The starting design is a nanobody modelled against DNA-directed RNA polymerase subunit epsilon. Every structure and binding effect here is a computed estimate, and nothing has been measured.

Target: MIFKVYYQESKKQNPKRENTHALYLDAVDYPTARAAVEENTPFNVEHIEQLSEKALAYEQQSPDFKLTEF

Starting design: QVQLQESGGGLVQAGGSLRLSCAASGRTSDIYAMGWFRKAPGKEREFVAAIDLSTGFTYYADSVKGRFAFSRDNAKNTVYLQMNSLKPEDTAVYYCVASDKGFSSLILGRPDYYWGQGTQVTVSS

The two are predicted to dock like this:
Amino acid sequence: MIFKVYYQESKKQNPKRENTHALYLDAVDYPTARAAVEENTPFNVEHIEQLSEKALAYEQQSPDFKLTEF
Amino acid sequence: QVQLQESGGGLVQAGGSLRLSCAASGRTSDIYAMGWFRKAPGKEREFVAAIDLSTGFTYYADSVKGRFAFSRDNAKNTVYLQMNSLKPEDTAVYYCVASDKGFSSLILGRPDYYWGQGTQVTVSS
């Protein structure tokens, strides 16, 4: 399953919309996706969205789309 | 809660231009996407355009692609829809929408987003 992870680069930052970033990863379920980000990054995870096949197709139209591997 | 306030609607002749604005207030740090839908009399609500606030990616319905341009001002929590080459079929109430669920959720038309009150756009022939 593909997950879109919305995050900020530091846990010490105040949450602001302009500081929110996204990454995409392949994981077997939501708990695995969350654990992968939390164990491999210092990021503040704001939200995780599971992408359906149709939703993933929309995201893949972005020229900057890529899967993150840890 | 998030509140959305649209402006910039009005009457314009075919071939003309309008710029819609939508200002977001409230808990805007939880908003990951914003967009525009429109409702014409006798038609269902129709997706127009959306922006992913985390990546800056914009997506347009085929009927407006090349004529409408989405932009944002992050410092003001405001998004804009520049509408060019307007046609009578663009006549509708335009609604700003925002999603705390994500960009794809907004594009797929899920019921969990925030809606503005709408602004009328009328394009005369």
């Amino acid at each position: 399953m593909i997950f879109k992870v919305y995050y900020q680069e530091s846990k010490k930052q105040n949450p602001k919309r302009e500081n929110t970033h996204a990454l995409y990863l392949d994981a077997v379920d939501y708990p695995t996706a969350r654990a992968a980000v939390e164990e491999n990054t210092p990021f503040n995870v704001e939200h995780i969205e599971q992408l359906s096949e149709k939703a993933l197709a929309y995201e893949q139209q972005s020229p900057d789309f890529k899967l993150t591997e840890f | 809660q998030v509140q959305l306030q649209e402006s910039g609607g009005g009457l314009v002749q075919a071939g003309g231009s309008l710029r819609l604005s939508c200002a977001a207030s409230g808990r805007t740090s939880d908003i990951y996407a914003m967009g525009w839908f429109r409702k014409a009399p006798g038609k269902e609500r129709e997706f127009v355009a959306a922006i992913d606030l985390s990546t800056g990616f914009t997506y347009y319905a085929d009927s407006v692609k090349g004529r409408f341009a989405f932009s944002r001002d992050n410092a003001k929590n405001t998004v804009y829809l520049q509408m060019n080459s307007l046609k009578p079929e663009d006549t509708a109430v335009y609604y700003c929408v925002a999603s705390d669920k994500g960009f794809s959720s907004l594009i797929l038309g899920r019921p969990d987003y925030y809606w503005g009150q709408g602004t009328q756009v009328t394009v005369s022939s």

Numbering runs sequentially along each chain, with no antibody scheme. The binder's CDR1 rests Tyr32 on target Tyr6, Thr20 and His47. CDR2 pairs Asp52 with target Lys4 and reaches the helix carrying target Tyr58. CDR3 also covers that helix, and its backbone hydrogen-bonds to target Tyr6, His47 and Glu49. All substitutions are in the binder, and each trial is compared with the reference, the best design so far.

## Trial 1

Should I worry that glutamine in place of Asp52, with tyrosine in place of Phe103, might wreck binding?

Prediction: Yes, binding worsens sharply.

Asp52 in CDR2 forms a salt bridge with target Lys4, despite lying near the negative target Glu59. Neutral glutamine cannot keep that charge pairing. Phe103 in CDR3 bonds to target Tyr6 through its backbone, which tyrosine shares, so the lost charge is a plausible cause. The variant has no reliable pose to confirm this.

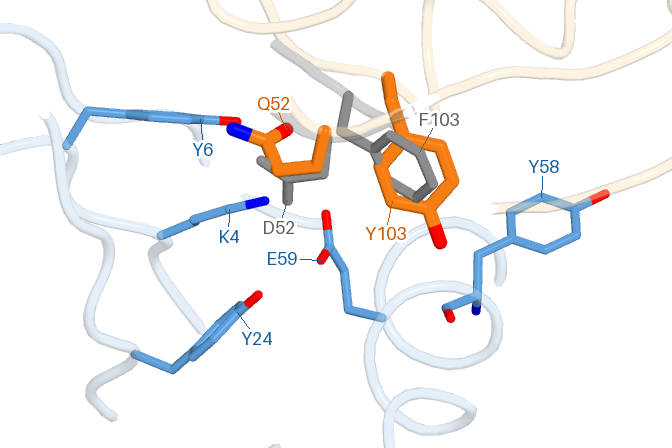
Gln52 and Tyr103 overlaid on the earlier pose near target Lys4, Tyr6 and Glu59, with old side chains gray, new ones orange and target residues blue. The close-ups each come from a single predicted structure, whose polar contacts are dashed; the text follows the consensus of the predictions, so the two can differ.

## Trial 2

Would I regret ordering glutamine in place of Tyr32 and tyrosine in place of Lys101?

Prediction: Probably; binding gets much worse.

Tyr32 packs against target Tyr6, Thr20 and His47, while Lys101 in CDR3 makes a backbone hydrogen bond to that histidine. Polar glutamine may cover this patch poorly, but the complex is too uncertain to separate the two effects.

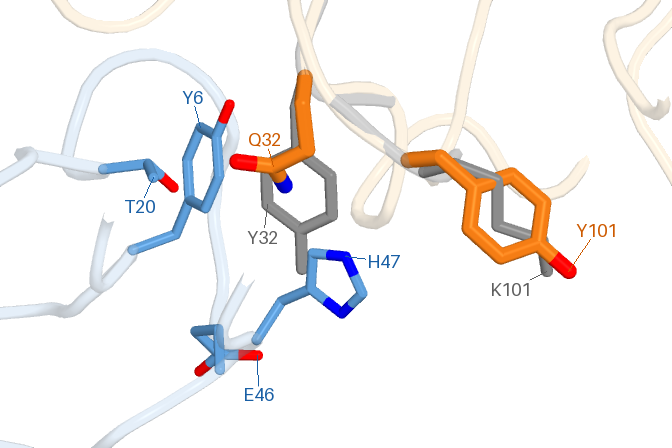
Gln32 and Tyr101 overlaid on the earlier pose beside target Tyr6, Thr20 and His47.

## Trial 3

Does binding get better or worse with lysine in place of Ser29, aspartate in place of Tyr32 and tryptophan in place of Tyr59?

Prediction: Much worse, most likely.

Ser29 in CDR1 only grazes target Arg17, and Tyr59 in CDR2 lies against target Tyr58 and Gln61. No dependable pose emerges. Lysine might repel the arginine, tryptophan adds bulk, and aspartate puts a charge where Tyr32 offers a packing surface. Any of these could contribute.

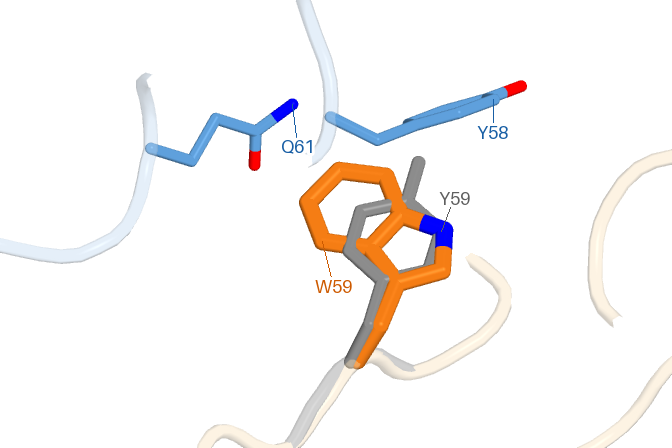
Trp59 overlaid on the earlier pose beside target Tyr58 and Gln61.

## Trial 4

Would a variant with tryptophan in place of Ile31 and lysine in place of Ser105 beat the reference?

Prediction: Probably not; it would fall far short.

Ile31 in CDR1 just brushes target Arg17, and the backbone of Ser105 in CDR3 bonds to target Glu49. Lysine beside glutamate sounds attractive, yet the model cannot place this variant with confidence. Either larger side chain may crowd its loop.

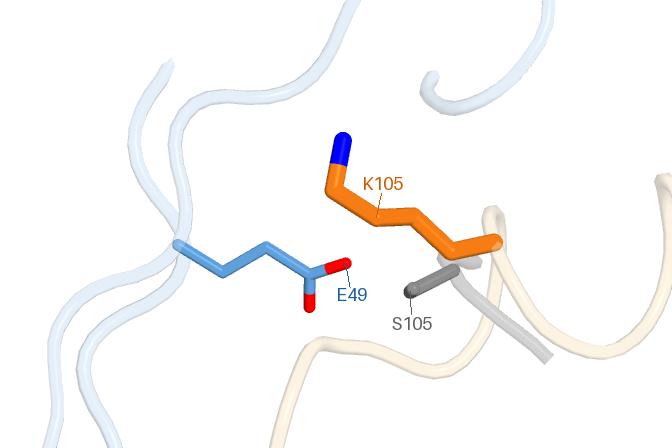
Lys105 overlaid on the earlier pose beside target Glu49.

## Trial 5

What happens to binding with leucine in place of Ile31, serine in place of Thr55 and tyrosine in place of Phe57?

Prediction: Binding becomes weaker.

Ile31 makes little contact, as does Thr55 in CDR2, near target Ala22 and Tyr24. Phe57, also in CDR2, rests on target Gln61 and Ser62. The substitutions only move a branch, remove a methyl and add a hydroxyl, yet the pose becomes uncertain. The contacts do not explain why.

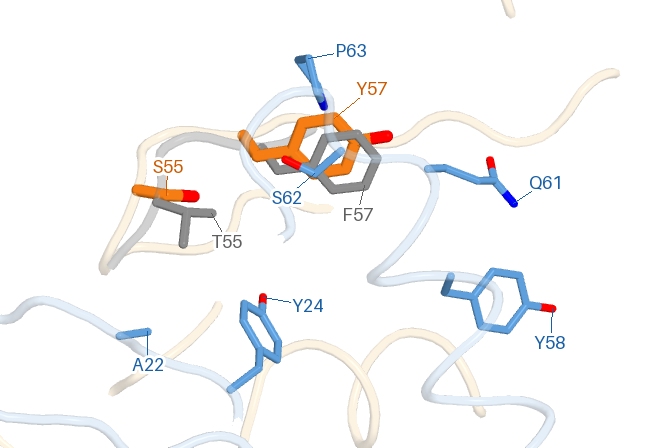
Tyr57 and Ser55 with target Ala22, Tyr24, Gln61 and Ser62.

## Trial 6

Is methionine in place of Phe57, with lysine in place of Ser105, expected to raise or reduce affinity?

Prediction: It is expected to reduce it greatly.

Methionine swaps the ring on target Gln61 and Ser62 for a flexible chain, and no convincing pose results. Lys105 now appears in two heavy losses, suggesting a poor fit where CDR3 meets target Glu49, though it is never tested alone.

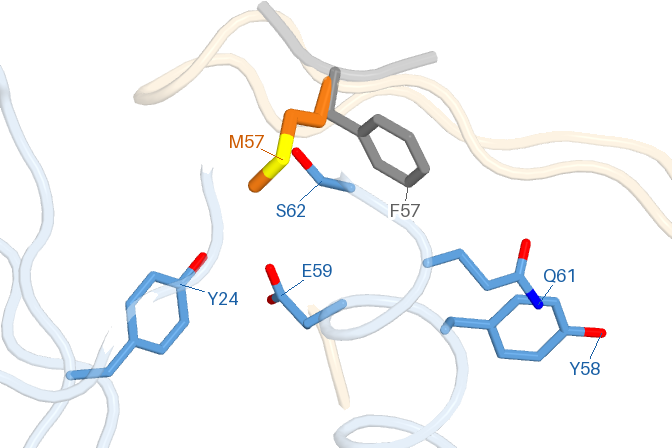
Met57 with target Tyr58, Glu59, Gln61 and Ser62.

## Trial 7

Should I fear for binding with glutamate in place of Tyr32 and asparagine in place of Asp52?

Prediction: Yes, it is likely to suffer badly.

Asparagine keeps the shape of Asp52 but lacks the charge that pairs with target Lys4. Glutamate brings a charge to the packing site on target Tyr6 and His47. Both seem costly, though the unresolved pose cannot show which matters more.

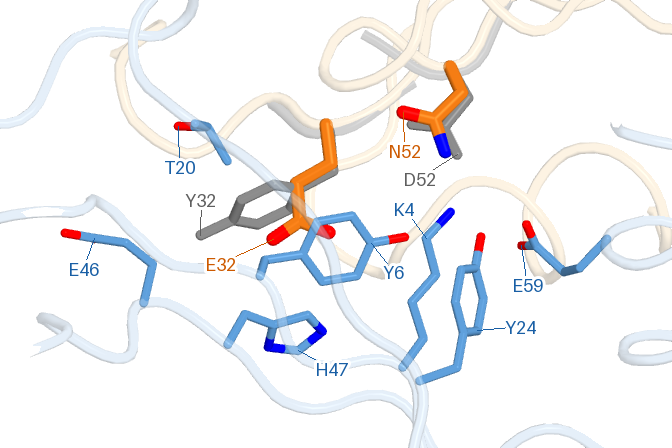
Asn52 and Glu32 overlaid on the earlier pose near target Lys4, Tyr6 and His47.

## Trial 8

Are arginine in place of Ile31 and phenylalanine in place of Tyr32 an order I would regret?

Prediction: Probably; binding drops steeply.

Phenylalanine retains the ring that meets target Tyr6 and His47, losing only a hydroxyl. Arginine adds positive charge near target Arg17, so repulsion is one possible reason the variant finds no settled pose.

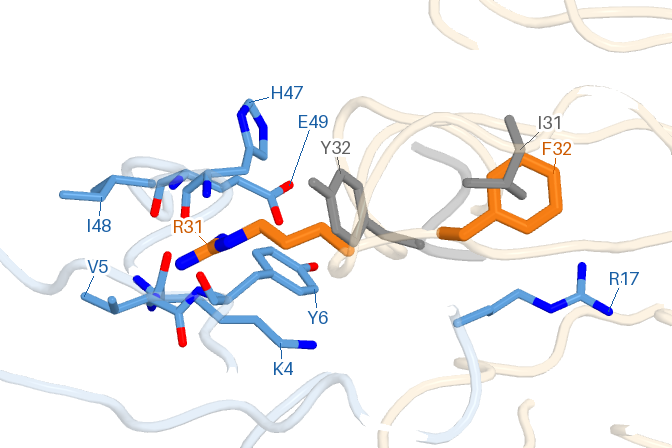
Arg31 and Phe32 overlaid on the earlier pose near target Tyr6, Arg17 and His47.

## Trial 9

Is binding better or worse with methionine in place of Ser29, valine in place of Ser104 and valine in place of Leu108?

Prediction: Far worse, most likely.

Ser29 is peripheral. In CDR3, Ser104 touches target Ala55 and hydrogen-bonds to target Glu59, while Leu108 leans on target Lys54 and Tyr58. The new pose is unreliable, perhaps because Val104 has no hydroxyl to offer. The starting design remains the reference.

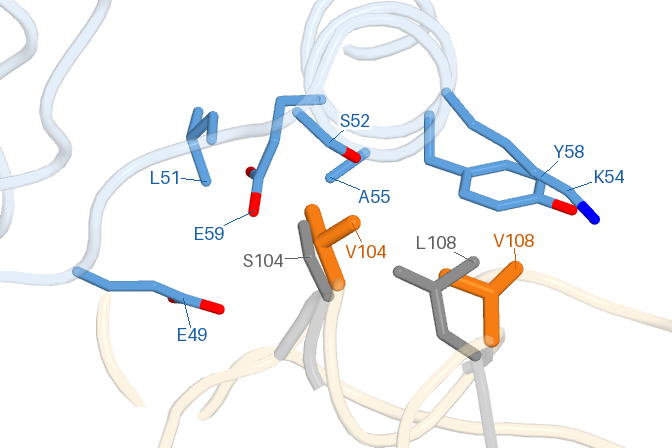
Val104 and Val108 overlaid on the earlier pose near target Lys54, Ala55, Tyr58 and Glu59.

## Trial 10

If built, would a variant with glutamine in place of Phe57 and leucine in place of Ile107 outdo the reference?

Prediction: Most likely, yes.

In CDR3, Ile107 packs only against target Tyr58, whereas leucine also reaches target Lys54 and Ala55. Its branch lies farther from the backbone, which may suit this helix face. Gln57 gives up the ring's packing and merely skims target Ser62.

The pose shifts. Binder Phe47, in the framework, gains target Tyr58, and binder Tyr59 trades target Gln61 for packing and a hydrogen bond with target Glu59. Binder Ser54 loses target His21, and binder Ser104 loses target Ala55. Both substitutions enter the reference, with the credit undivided.

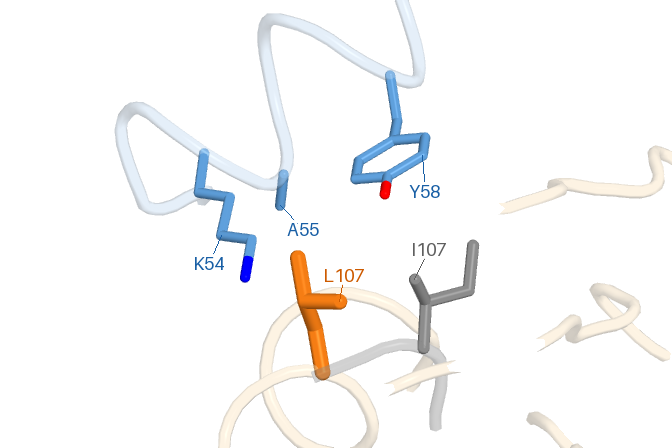
Leu107 with target Lys54, Ala55 and Tyr58.

## Trial 11

How is binding affected by leucine in place of Ile31, isoleucine in place of Tyr32 and aspartate in place of Leu108?

Prediction: Binding becomes stronger.

Ile32 keeps the packing on target Tyr6 and His47, so a ring appears unnecessary, although the tyrosine's hydrogen bond to target Glu46 goes. Leu31 lacks the backbone bond that Ile31 makes to target Arg17 in the shifted pose. Position 108 has no stable contact before or after.

Elsewhere, binder Gln57 gains a hydrogen bond to target Glu59, and binder Ser104 loses one to the backbone of target Gln50. These contacts do not clearly explain the gain. All three substitutions are carried forward.

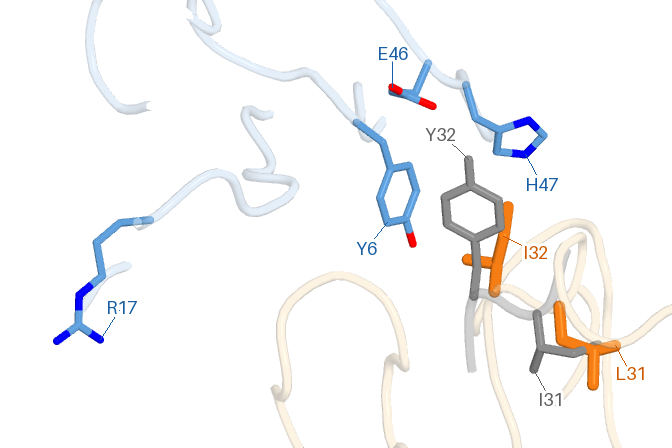
Ile32 and Leu31 with target Tyr6, Arg17, Glu46 and His47.

## Trial 12

Should aspartate in place of Tyr59, with serine in place of Asp100, enhance or reduce affinity?

Prediction: It should reduce it sharply.

Binder Tyr59 now hydrogen-bonds to target Lys4 and Glu59 and packs on target Tyr58 and Glu59. Aspartate is shorter and brings like charge toward that glutamate. Asp100 in CDR3 hardly meets target His47, so position 59 is the likelier cause, though no trustworthy pose is found.

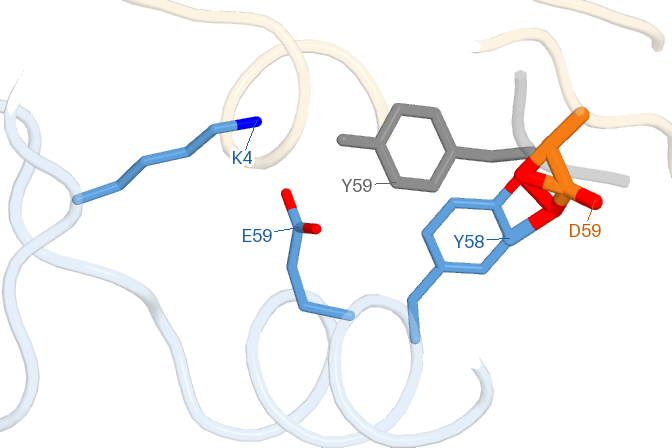
Asp59 with target Lys4, Tyr58 and Glu59.

## Trial 13

Need I worry about aspartate in place of Ser104 and phenylalanine in place of Leu107?

Prediction: Yes, binding worsens greatly.

Ser104 now nestles against target Glu49 and Leu51, hydrogen-bonding to target Glu49 and Ser52. Aspartate could repel the glutamate, while phenylalanine may be too bulky for the leucine's place on the helix. The variant's position stays undetermined.

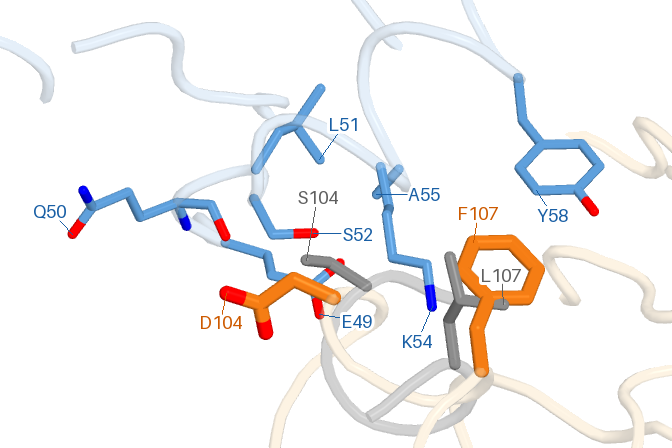
Asp104 and Phe107 overlaid on the earlier pose near target Glu49, Ser52, Ala55 and Tyr58.

## Trial 14

Would I be sorry to order serine in place of Thr55 and isoleucine in place of Thr58?

Prediction: Probably; binding gets much worse.

Thr55 now packs against target Tyr6 and His21, while serine, one methyl smaller, holds no lasting contact. Binder position 58 in CDR2 has none either way. Three hydrogen bonds disappear: binder Asp52 to target Tyr6, binder Gln57 to target Glu59, and binder Tyr59 to target Lys4. Asp52 also comes close to the like-charged target Glu59. New contacts from binder Phe103 to target Tyr6 and Glu59 apparently cannot compensate. The methyl may help seat CDR2.

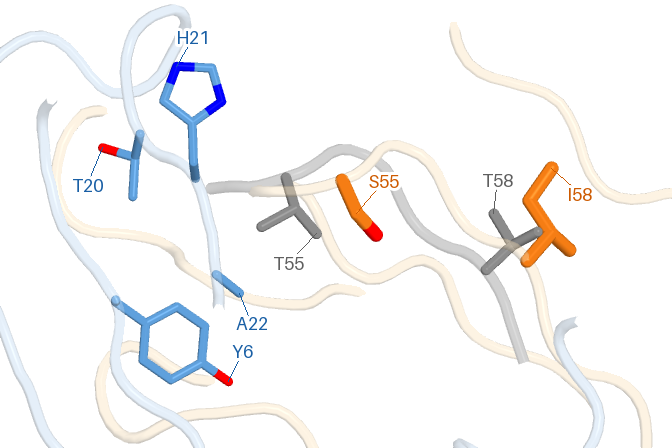
Ser55 and Ile58 with target Tyr6, Thr20, His21 and Ala22.

## Trial 15

Does binding improve or decline with threonine in place of Ser105 and arginine in place of Leu107?

Prediction: It most likely declines a great deal.

Threonine adds a branch beside the backbone bond to target Glu49. Arginine replaces a compact hydrophobic contact with positive charge near target Lys54. Either could explain the lack of a credible pose.

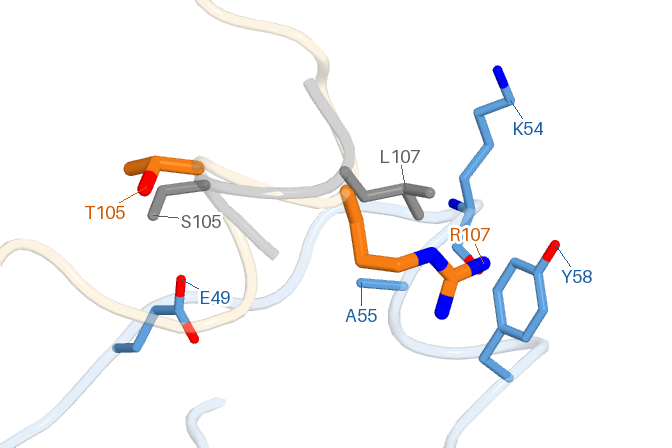
Arg107 and Thr105 overlaid on the earlier pose near target Glu49, Lys54, Ala55 and Tyr58.

## Trial 16

Would valine in place of Ser54, with isoleucine in place of Thr58, bind better than the reference?

Prediction: Most likely, yes.

In CDR2, Ser54 packs against target Tyr6 and Thr20. Valine keeps both and adds target Arg17, plausibly by offering more nonpolar surface. Binder Ile58 again makes no steady contact. Its presence in both this gain and trial 14 points toward Val54 helping and Ser55 hurting. Both of this trial's substitutions are kept.

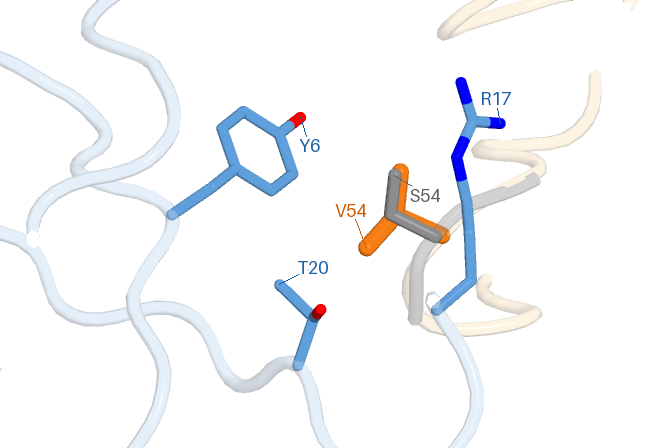
Val54 with target Tyr6, Arg17 and Thr20.

## What this target wants

The best design comes from trial 16. It has a confidently modelled interface and is predicted to bind far better than the start, carrying Leu31, Ile32, Val54, Gln57, Ile58, Leu107 and Asp108.

Final design: QVQLQESGGGLVQAGGSLRLSCAASGRTSDLIAMGWFRKAPGKEREFVAAIDLVTGQIYYADSVKGRFAFSRDNAKNTVYLQMNSLKPEDTAVYYCVASDKGFSSLLDGRPDYYWGQGTQVTVSS

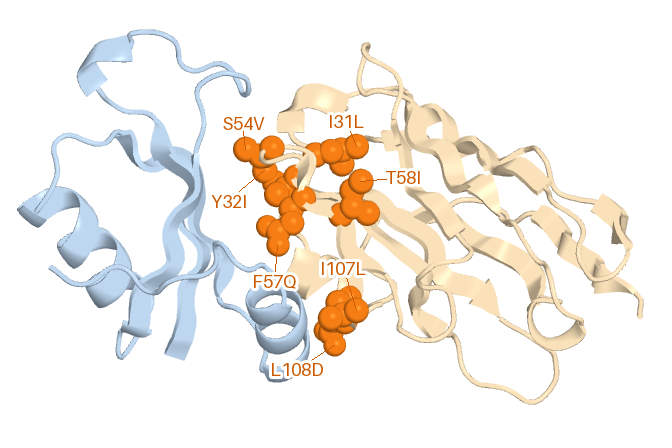
The final complex, with the target pale blue, the binder pale orange and side chains that differ from the start as orange spheres.

Around target Tyr6, the predictions favor compact side chains with nonpolar surface: binder Ile32, Val54 and Thr55. They favor a negative Asp52 opposite target Lys4, and hydrogen-bonding Gln57 and Tyr59 toward target Glu59. On the helix face at target Lys54, Ala55 and Tyr58, they favor a medium hydrophobic residue, Leu107, supported by binder Phe47 and Phe103. Small serines at binder positions 104 and 105 suit the stretch where CDR3 backbone bonds to target Glu49.

The predictions discourage neutralizing binder position 52, putting glutamine or an acid at 32, shrinking 55, replacing Tyr59 or either CDR3 serine, and adding bulk or charge at 107. Every substitution is tested alongside others, so each preference remains an inference.